# Antibody variants against bovine ABR

The target is active breakpoint cluster region-related protein (ABR) from Bos taurus.

Target sequence: VKISVVTKRERSKVPYIVRQCVEEVEKRGIEEVGIYRISGVATDIQALKAVFDANNKDILLMLSDMDINAIAGTLKLYFRELPEPLLTDRLYPAFMEGIALSDPAAKENCMMHLLRSLPDPNLITFLFLLEHLKRVAEKEPVNKMSLHNLATVFGPTLLRPSEVESKAHLTSAADIWSHDVMAQVQVLLYYLQHPPISF

Starting antibody Fv, each chain numbered sequentially: VH: EVQLVQSGGGLVKPGGSLRLSCAASGFYFSSYVMNWVRQAPGKGLEWVSYIYYRGSYTDYADSVKGRFTISRDNAKNSLYLQMNSLRAEDTAVYYCARELTASGYSEAFDIWGQGTMVTVSS VL: DIQMTQSPSSVSASIGDRVTITCRASNSISSYLNWYQQKPGKAPKLLIYAASSLQSGVPSRFSGSGSGTYFTLTISSLQAEDFAVYFCQQYYSIPITFGGGTKVDIK

Folding the sequences together gives this model.
């Protein structure tokens, strides 16, 4: 279900699953070595996701008892399973062109304009996630998660080509996929290193 | 200087209409979610409505839903509240307020207008 | 709707006193709570956001704590300019709701 539908249905600015997973990571996971990089148990992740989808009253109990890497994995799974990626597939080519710009002022103007081009629910959810990932990286001496590590985890998760774009690359996949993944990482890394002050 | 300057308001009979305006300066208005909050004389604060960055997404308190319409004009750095079918219980000082969201998500209201009095009385 | 209940409704205090104001939510709101100060005839001023984060320009004598359903605002050493009404506000869910206010008066 699209972010805009979820936030309207919940009467929220950021999806409940995103808010609860982030809050729990902030409570118990900020000092976890390899948070977001280490995989949680897949059956735990699927179970928690199902409880969120059903809006089960047991959510808070599950969150308090569940392995923090499974909670982090649930957040990643949520974004991966969106029918449209958070940064949208429509803007994917523009993000790829923007990150390739060599002039720092032109790049900044372009990258901030791209944020303004997102649907508002996508933008506010992205900014929420971005602030959280910054706080995780501030604890790198303990959790060993640099901005680059977090961008590696979340870049391809949040920014994906459309089905049409993906098909165009199937015949030369190894080099094209490697280039695209590196650029996806660089887009998220850019925003982590240059958090938007205004856009 | 970051500020919100309000205008509109006044005395109106029940069933009447008013349009409140809120002019922003000193910041990138289009980068902020904007809100209306009201306060009846001698009473507490009541949230009325918000509007997202481009104006496509809004929500309202149940007490005003269907009667009030929030809007914004980013080219003019202005926020509006169209109030129709006014009732005596709508009597309040109305504040426009900026959310603290430019550097991240928060529904804290960090900048407020000076307030505009709306009196609904026969 | 999430109801926010503040206590006390008023407090009389002297300059230098430690003042604690509480706010209770009818449901868990995590840390999604803000505190405001309002002086007569003026708009509210944000003091604390996200339960415990001090807003820029607010003196360090103000602090917030709590999560879930119970929150406090503390003024460690009351100053003359702190005599005002204080409101909590949840943003966990729409409608956004405020506490009824706590008036801090000079003794």
């Amino acid at each position: 279900v699209k972010i805009s539908v979820v936030t309207k249905r919940e009467r929220s600015k950021v999806p409940y699953i995103v808010r609860q997973c982030v809050e729990e990571v902030e409570k118990r996971g900020i000092e976890e070595v390899g948070i977001y990089r280490i995989s949680g148990v897949a059956t735990d992740i699927q179970a928690l996701k199902a409880v969120f989808d059903a809006n089960n009253k047991d959510i808070l109990l599950m969150l308090s008892d569940m392995d923090i890497n499974a909670i982090a994995g649930t957040l990643k799974l949520y974004f991966r399973e969106l029918p449209e990626p958070l940064l949208t597939d429509r803007l994917y080519p523009a993000f790829m062109e923007g990150i390739a710009l060599s002039d720092p002022a032109a790049k900044e103007n372009c990258m901030m304009h791209l944020l303004r081009s997102l649907p508002d629910p996508n933008l506010i959810t992205f900014l929420f996630l971005l602030e959280h990932l910054k706080r995780v990286a501030e604890k790198e001496p303990v959790n060993k998660m640099s901005l680059h590590n977090l961008a590696t985890v979340f870049g391809p998760t949040l920014l994906r080509p459309s089905e049409v774009e993906s098909k165009a690359h199937l015949t030369s996949a190894a080099d094209i996929w490697s280039h695209d993944v590196m650029a996806q990482v660089q887009v998220l890394l850019y925003y982590l290193q240059h958090p938007p002050i205004s856009f | 200087e970051v500020q919100l300057v309000q205008s509109g308001g006044g005395l109106v009979k029940p069933g009447g209409s008013l349009r409140l305006s809120c002019a922003a300066s000193g910041f990138y208005f289009s980068s902020y979610v904007m809100n209306w909050v009201r306060q009846a004389p001698g009473k507490g604060l009541e949230w009325v409505s918000y509007i997202y960055y481009r104006g496509s997404y809004t929500d309202y308190a149940d007490s005003v839903k269907g009667r009030f319409t929030i809007s914004r004009d980013n080219a003019k750095n202005s926020l509006y509240l169209q109030m129709n079918s006014l009732r005596a219980e709508d009597t309040a000082v109305y504040y426009c307020a900026r959310e603290l969201t430019a550097s991240g998500y928060s529904e804290a209201f960090d900048i407020w207008g000076q307030g505009t009095m709306v009196t609904v009385s026969s | 709707d999430i109801q926010m209940t503040q206590s006390p409704s008023s407090v009389s205090a002297s300059i230098g006193d430690r003042v604690t104001i509480t706010c209770r939510a009818s449901n868990s709101i995590s840390s999604y709570l803000n505190w405001y100060q309002q002086k007569p005839g003026k708009a509210p001023k944000l003091l604390i956001y996200a339960a415990s984060s001090l807003q820029s320009g607010v003196p360090s004598r103000f602090s917030g704590s709590g999560s879930g359903t119970y929150f406090t605002l503390t003024i460690s050493s009351l100053q003359a300019e702190d005599f005002a009404v204080y409101f909590c506000q949840q943003y966990y869910s729409i409608p956004i709701t405020f506490g009824g206010g706590t008036k801090v008066d000079i003794k």

All structures, and all verdicts on whether a swap helps binding, are computed rather than measured.

## Heavy-chain Ser30Val + Asp59Leu + light-chain Asn27Glu

With these three swaps, the antibody is expected to be a far weaker binder than the starting design, which stays as the incumbent. Heavy-chain Asp59 forms a salt bridge with target Arg11, heavy-chain Ser30 grazes target Phe199, and light-chain Asn27 has no lasting contact. Leucine cannot keep the salt bridge, which makes it a natural suspect, but the variant has no reliable pose and the swaps cannot be separated.

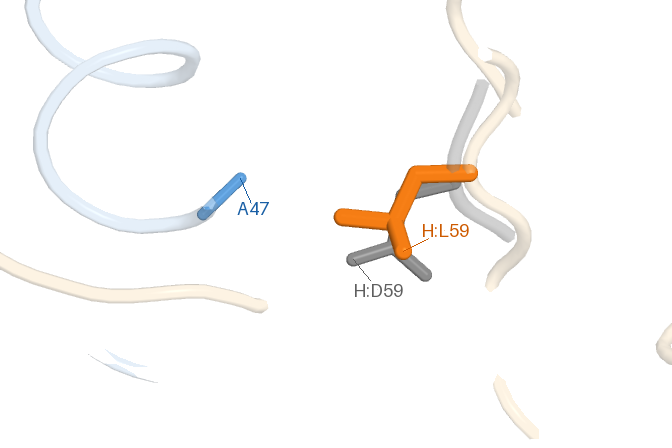
Heavy-chain Asp59Leu with target Ala47, the old binder overlaid on the new pose, showing the old side chain in gray, the new in orange and the target in blue. Only one of the repeated predictions is pictured each time, with dashes for its possible hydrogen bonds; a bond that most other predictions lack is treated as absent in the text.

## Heavy-chain Arg54Met + Ser103Lys

This pair is far inferior by the score. Heavy-chain Arg54 pairs with target Asp120 and hydrogen-bonds to the backbone of target Arg116 and Leu118, while heavy-chain Ser103 just brushes target Glu131. Methionine offers neither arginine's charge nor its side-chain donors, and lysine adds length and charge. Either could explain why no convincing complex emerges.

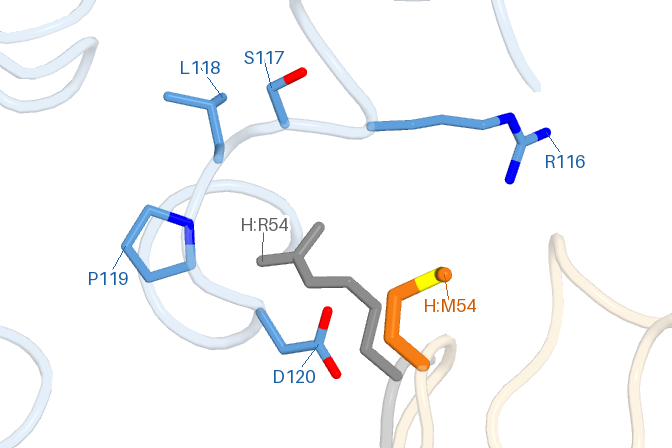
Heavy-chain Arg54Met beside the target stretch from Arg116 to Asp120.

## Heavy-chain Tyr52Ser + light-chain Asn27Gln + Ile96Tyr

This variant is expected to be a stronger binder and becomes the incumbent. Heavy-chain Tyr52 lies against target Lys13, Asp120 and Pro121. The smaller serine hydrogen-bonds to Asp120, and heavy-chain Ser56 now does too, surrounding the carboxylate with donors.

Light-chain Tyr96 hydrogen-bonds to target Lys13, where isoleucine makes no consistent contact. Light-chain Gln27 stays unengaged, and light-chain Tyr92 loses its packing against target Tyr16. The new hydrogen bonds plausibly account for the gain, though no single swap can claim it.

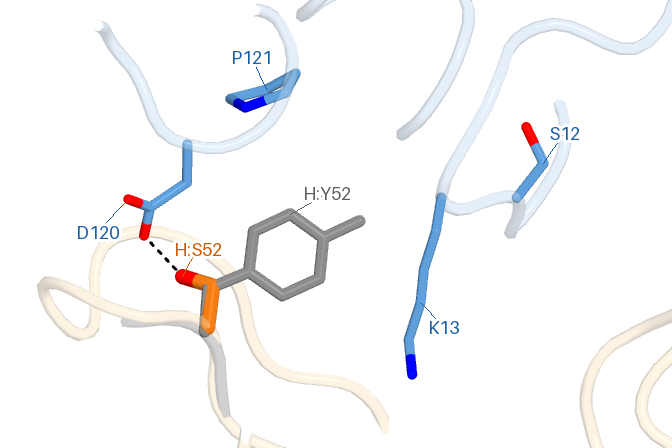
Heavy-chain Tyr52Ser with target Ser12, Lys13, Asp120 and Pro121.

## Heavy-chain Gly55Phe + light-chain Tyr96Ile

By the score, this combination is far inferior to the new incumbent. Isoleucine cannot make the hydrogen bond from light-chain Tyr96 to target Lys13. Heavy-chain Gly55 skims target Asp120, and a phenyl ring there might crowd or distort the loop holding that residue. With no dependable pose, both explanations remain inferences.

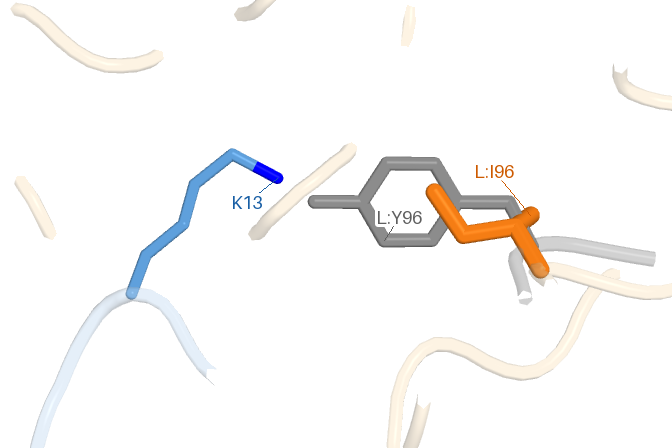
Light-chain Tyr96Ile beside target Lys13.

## Heavy-chain Glu107Asp + light-chain Tyr96Ile

The result is expected to be a much weaker binder. Both positions meet target Lys13 in the incumbent, heavy-chain Glu107 lightly and light-chain Tyr96 through its hydrogen bond. Shortening the acid while removing the hydroxyl may leave the lysine poorly accommodated, but the modelled complex is too uncertain to show it.

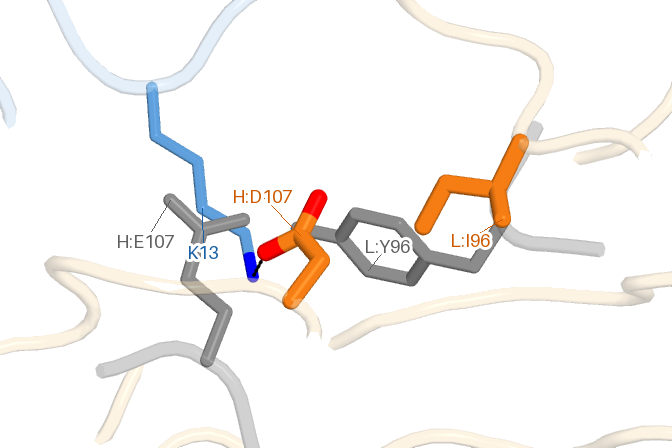
Heavy-chain Glu107Asp + light-chain Tyr96Ile with target Lys13.

## Light-chain Tyr32Thr

This single swap is probably inferior by the score, so the incumbent stands. Light-chain Tyr32 rests against Arg19 and Glu23 on a target helix and hydrogen-bonds to Glu23. Threonine keeps only the Arg19 contact, presumably because its hydroxyl cannot reach as far. New packing elsewhere, including light-chain Ser31 against target Glu23, does not appear to compensate.

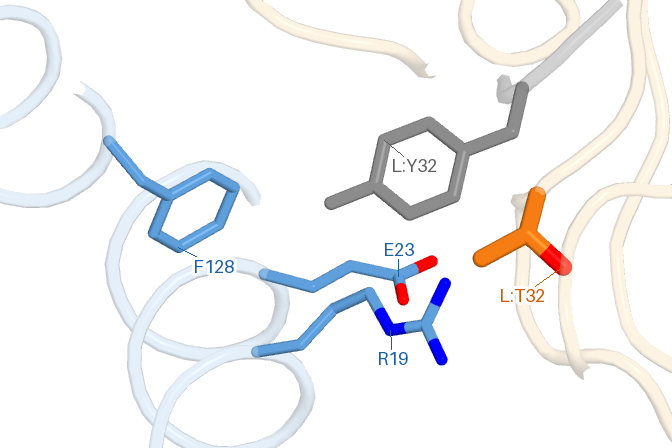
Light-chain Tyr32Thr with target Arg19, Glu23 and Phe128.

## Heavy-chain Ser52Tyr + Glu99Gln + light-chain Tyr96Ile

Together these swaps give what is expected to be a far weaker binder. Two restore starting residues, giving up side chains that hydrogen-bond to target Asp120 and Lys13. The third neutralizes heavy-chain Glu99, a salt-bridge partner of that same lysine. The starting design has a defined interface with both restored residues, whereas this variant cannot be placed reliably. That points toward the lost charge, although Glu99Gln is never tested alone.

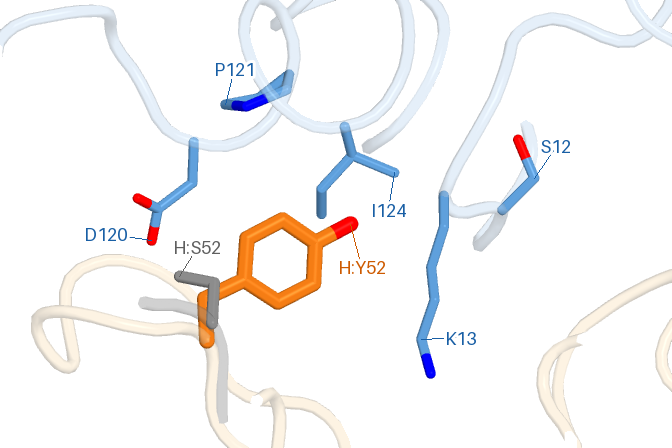
Heavy-chain Ser52Tyr among target Ser12, Lys13, Asp120, Pro121 and Ile124.

## Heavy-chain Ser106Tyr

The tyrosine variant is superior by the score and takes over as incumbent. Heavy-chain Ser106 has no persistent contact, and the tyrosine only just reaches target Arg135. More happens nearby, where heavy-chain Tyr53 and Ser103 settle against target Leu127, and heavy-chain Tyr105 against target Val22. The benefit may therefore be indirect, with the ring helping to seat the loops on the target's hydrophobic helical surface.

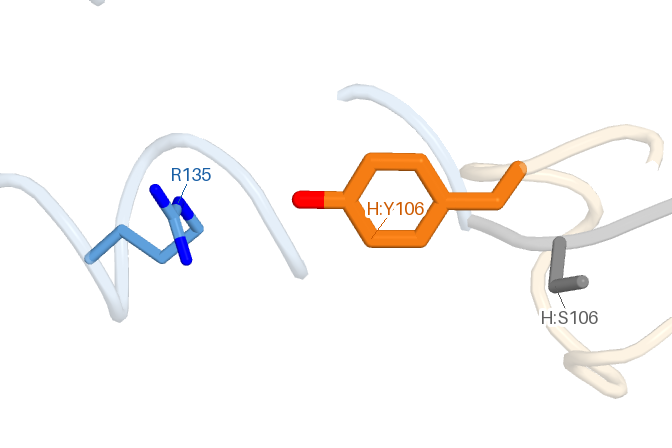
Heavy-chain Ser106Tyr beside target Arg135.

## Heavy-chain Val33Asp + Gly104Tyr

This pair comes out far inferior by the score. Heavy-chain Val33 lightly touches target Lys13 and Ile124, and heavy-chain Gly104 grazes target Phe128. An aspartate might suit the lysine, but burying its charge beside isoleucine could be costly, and tyrosine may not fit where glycine sits. There is no trustworthy pose to distinguish these possibilities.

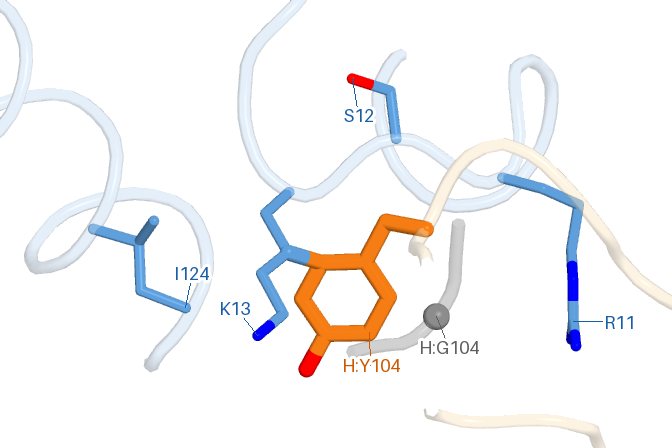
Heavy-chain Gly104Tyr with target Arg11, Ser12, Lys13 and Ile124, the old binder overlaid on the new pose.

## Heavy-chain Ser103Met

With this swap alone, the antibody is expected to be a much weaker binder. Heavy-chain Ser103 sits against target Leu127, so a hydrophobic replacement looks reasonable, yet the variant finds no well-defined placement. The position may lack room for a long side chain, which would also fit the earlier trial containing lysine here.

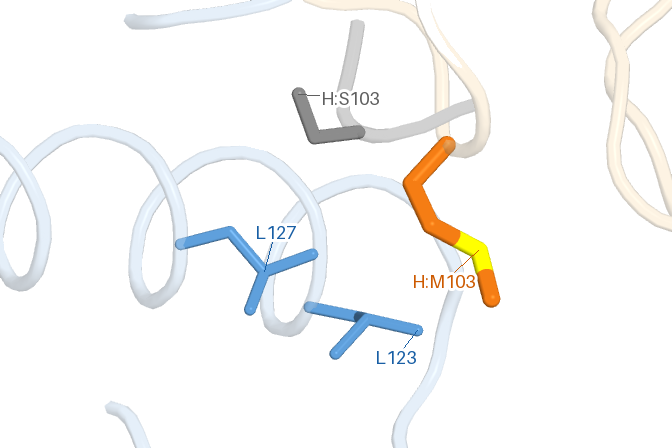
Heavy-chain Ser103Met with target Leu123 and Leu127, the old binder overlaid on the new pose.

## Heavy-chain Val33Tyr + Ala102Pro

This variant is expected to be a stronger binder, and both swaps carry forward. Heavy-chain Tyr33 packs against target Lys13 and Ile124, which valine scarcely reaches. An aromatic ring suits both the lysine's aliphatic stem and the isoleucine. Heavy-chain Pro102 keeps alanine's faint contact with target Leu127, adds one with Ile124, and may stiffen its loop.

In that loop, heavy-chain Ser103 and Tyr106 gain hydrogen bonds to target Glu131 and Arg135, respectively. The pair's gains apparently outweigh two losses: heavy-chain Tyr53's packing against target Leu127, and a salt bridge from heavy-chain Glu107 to target Lys13.

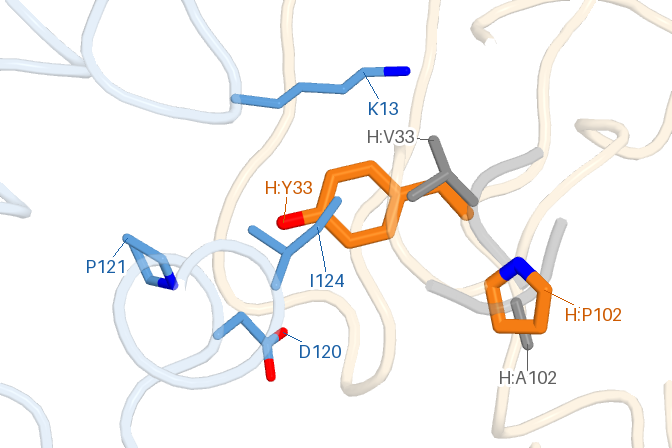
Heavy-chain Val33Tyr + Ala102Pro with target Lys13, Asp120, Pro121 and Ile124.

## Heavy-chain Gly104Thr + light-chain Tyr92Ile + Ser93Phe

This trio is about level by the score and is not kept. Light-chain Ile92 retains the backbone hydrogen bond to target Arg19, but trades tyrosine's bond to target Gln20 for packing against Tyr16. Light-chain Phe93 lies against target Glu10 and Tyr16, where serine only brushes the latter.

Heavy-chain Thr104 loses glycine's slight contacts with target Ile124 and Phe128, and heavy-chain Ser103 lets go of target Leu127 and Glu131. Meanwhile, heavy-chain Asp62 gains a salt bridge to target Arg11. The gains and losses seem to cancel.

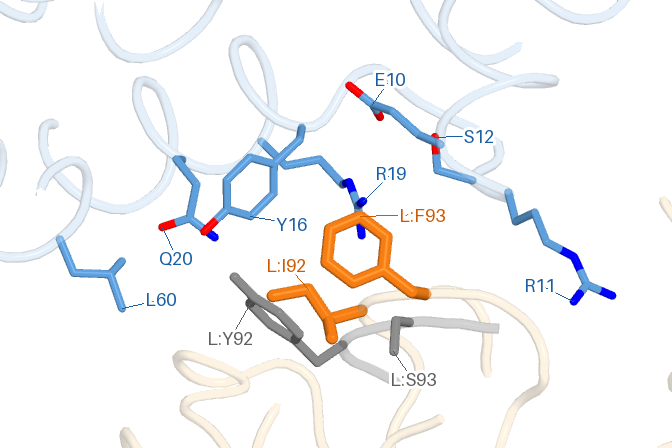
Light-chain Tyr92Ile + Ser93Phe with target residues including Glu10, Tyr16, Arg19 and Gln20.

## Heavy-chain Arg54Ile

The isoleucine variant is expected to be a far weaker binder. Arginine's salt bridge to target Asp120 disappears, along with the position's hydrogen bonds to target Arg116, Leu118 and Asp120, leaving only a glancing contact with the aspartate. Heavy-chain Tyr33 and Tyr53 also come away from target Ile124. New contacts at target Ser198 and Phe199 do not rescue it. As the earlier methionine trial also suggests, this arginine appears to be a polar anchor that a hydrophobic residue cannot replace.

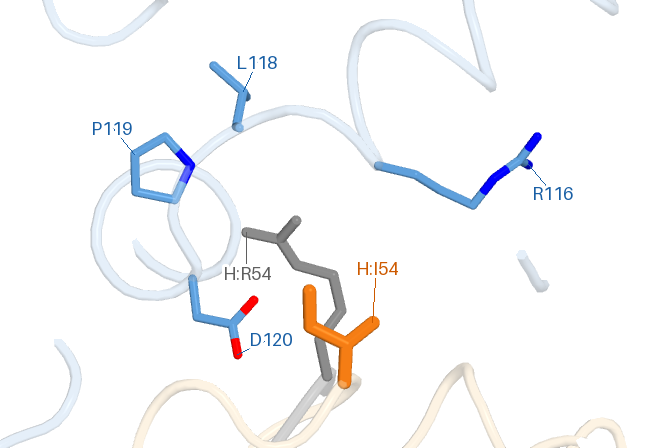
Heavy-chain Arg54Ile with target Arg116, Leu118, Pro119 and Asp120.

## Heavy-chain Tyr106Asn

Asparagine here is inferior by the score. It loses tyrosine's hydrogen bond to target Arg135 and, like the original serine, makes no sustained contact. Heavy-chain Tyr105 loses packing against target Val22 and Glu131, and heavy-chain Ser103 now rests on Glu131 without a hydrogen bond. Polarity alone seems insufficient, and the ring's reach and bulk likely support the surrounding loop.

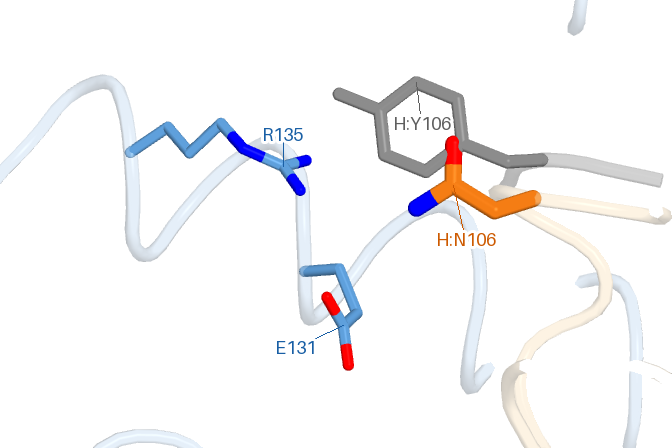
Heavy-chain Tyr106Asn with target Glu131 and Arg135.

## The final design and what the target wants

The best design carries heavy-chain Val33Tyr + Tyr52Ser + Ala102Pro + Ser106Tyr and light-chain Asn27Gln + Ile96Tyr. It is expected to be a far stronger binder than the start, and its interface is predicted with confidence.

Final sequence: VH: EVQLVQSGGGLVKPGGSLRLSCAASGFYFSSYYMNWVRQAPGKGLEWVSYISYRGSYTDYADSVKGRFTISRDNAKNSLYLQMNSLRAEDTAVYYCARELTPSGYYEAFDIWGQGTMVTVSS VL: DIQMTQSPSSVSASIGDRVTITCRASQSISSYLNWYQQKPGKAPKLLIYAASSLQSGVPSRFSGSGSGTYFTLTISSLQAEDFAVYFCQQYYSIPYTFGGGTKVDIK

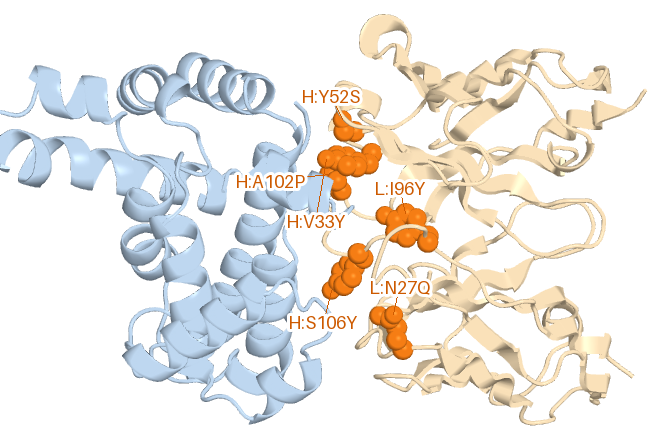
The whole final complex, with the target in pale blue, the binder in pale orange and side chains that differ from the start as orange spheres.

The predictions favor a binder that surrounds two charged target residues. Asp120 takes arginine at heavy-chain 54 and small hydroxyl donors at heavy-chain 52 and 56. Lys13 takes an acid at heavy-chain 99, a tyrosine hydroxyl at light-chain 96, and aromatic rings at heavy-chain 33 and 50.

On the target's helices, the favored designs use tyrosines. Heavy-chain Tyr33 and Tyr53 cover target Ile124, heavy-chain Tyr105 lies across target Val22, Phe128 and His132, and heavy-chain Tyr106 reaches target Arg135. Light-chain Tyr32 is probably worth keeping for target Glu23, while light-chain 92 and 93 appear more tolerant.

Single swaps argue against a hydrophobic replacement at heavy-chain 54, a long side chain at heavy-chain 103 and a short one at heavy-chain 106. Less certainly, because the swaps come in groups, the predictions also disfavor removing the acids at heavy-chain 59 and 99, adding one at heavy-chain 33, or replacing heavy-chain Gly55 or Gly104 with an aromatic ring.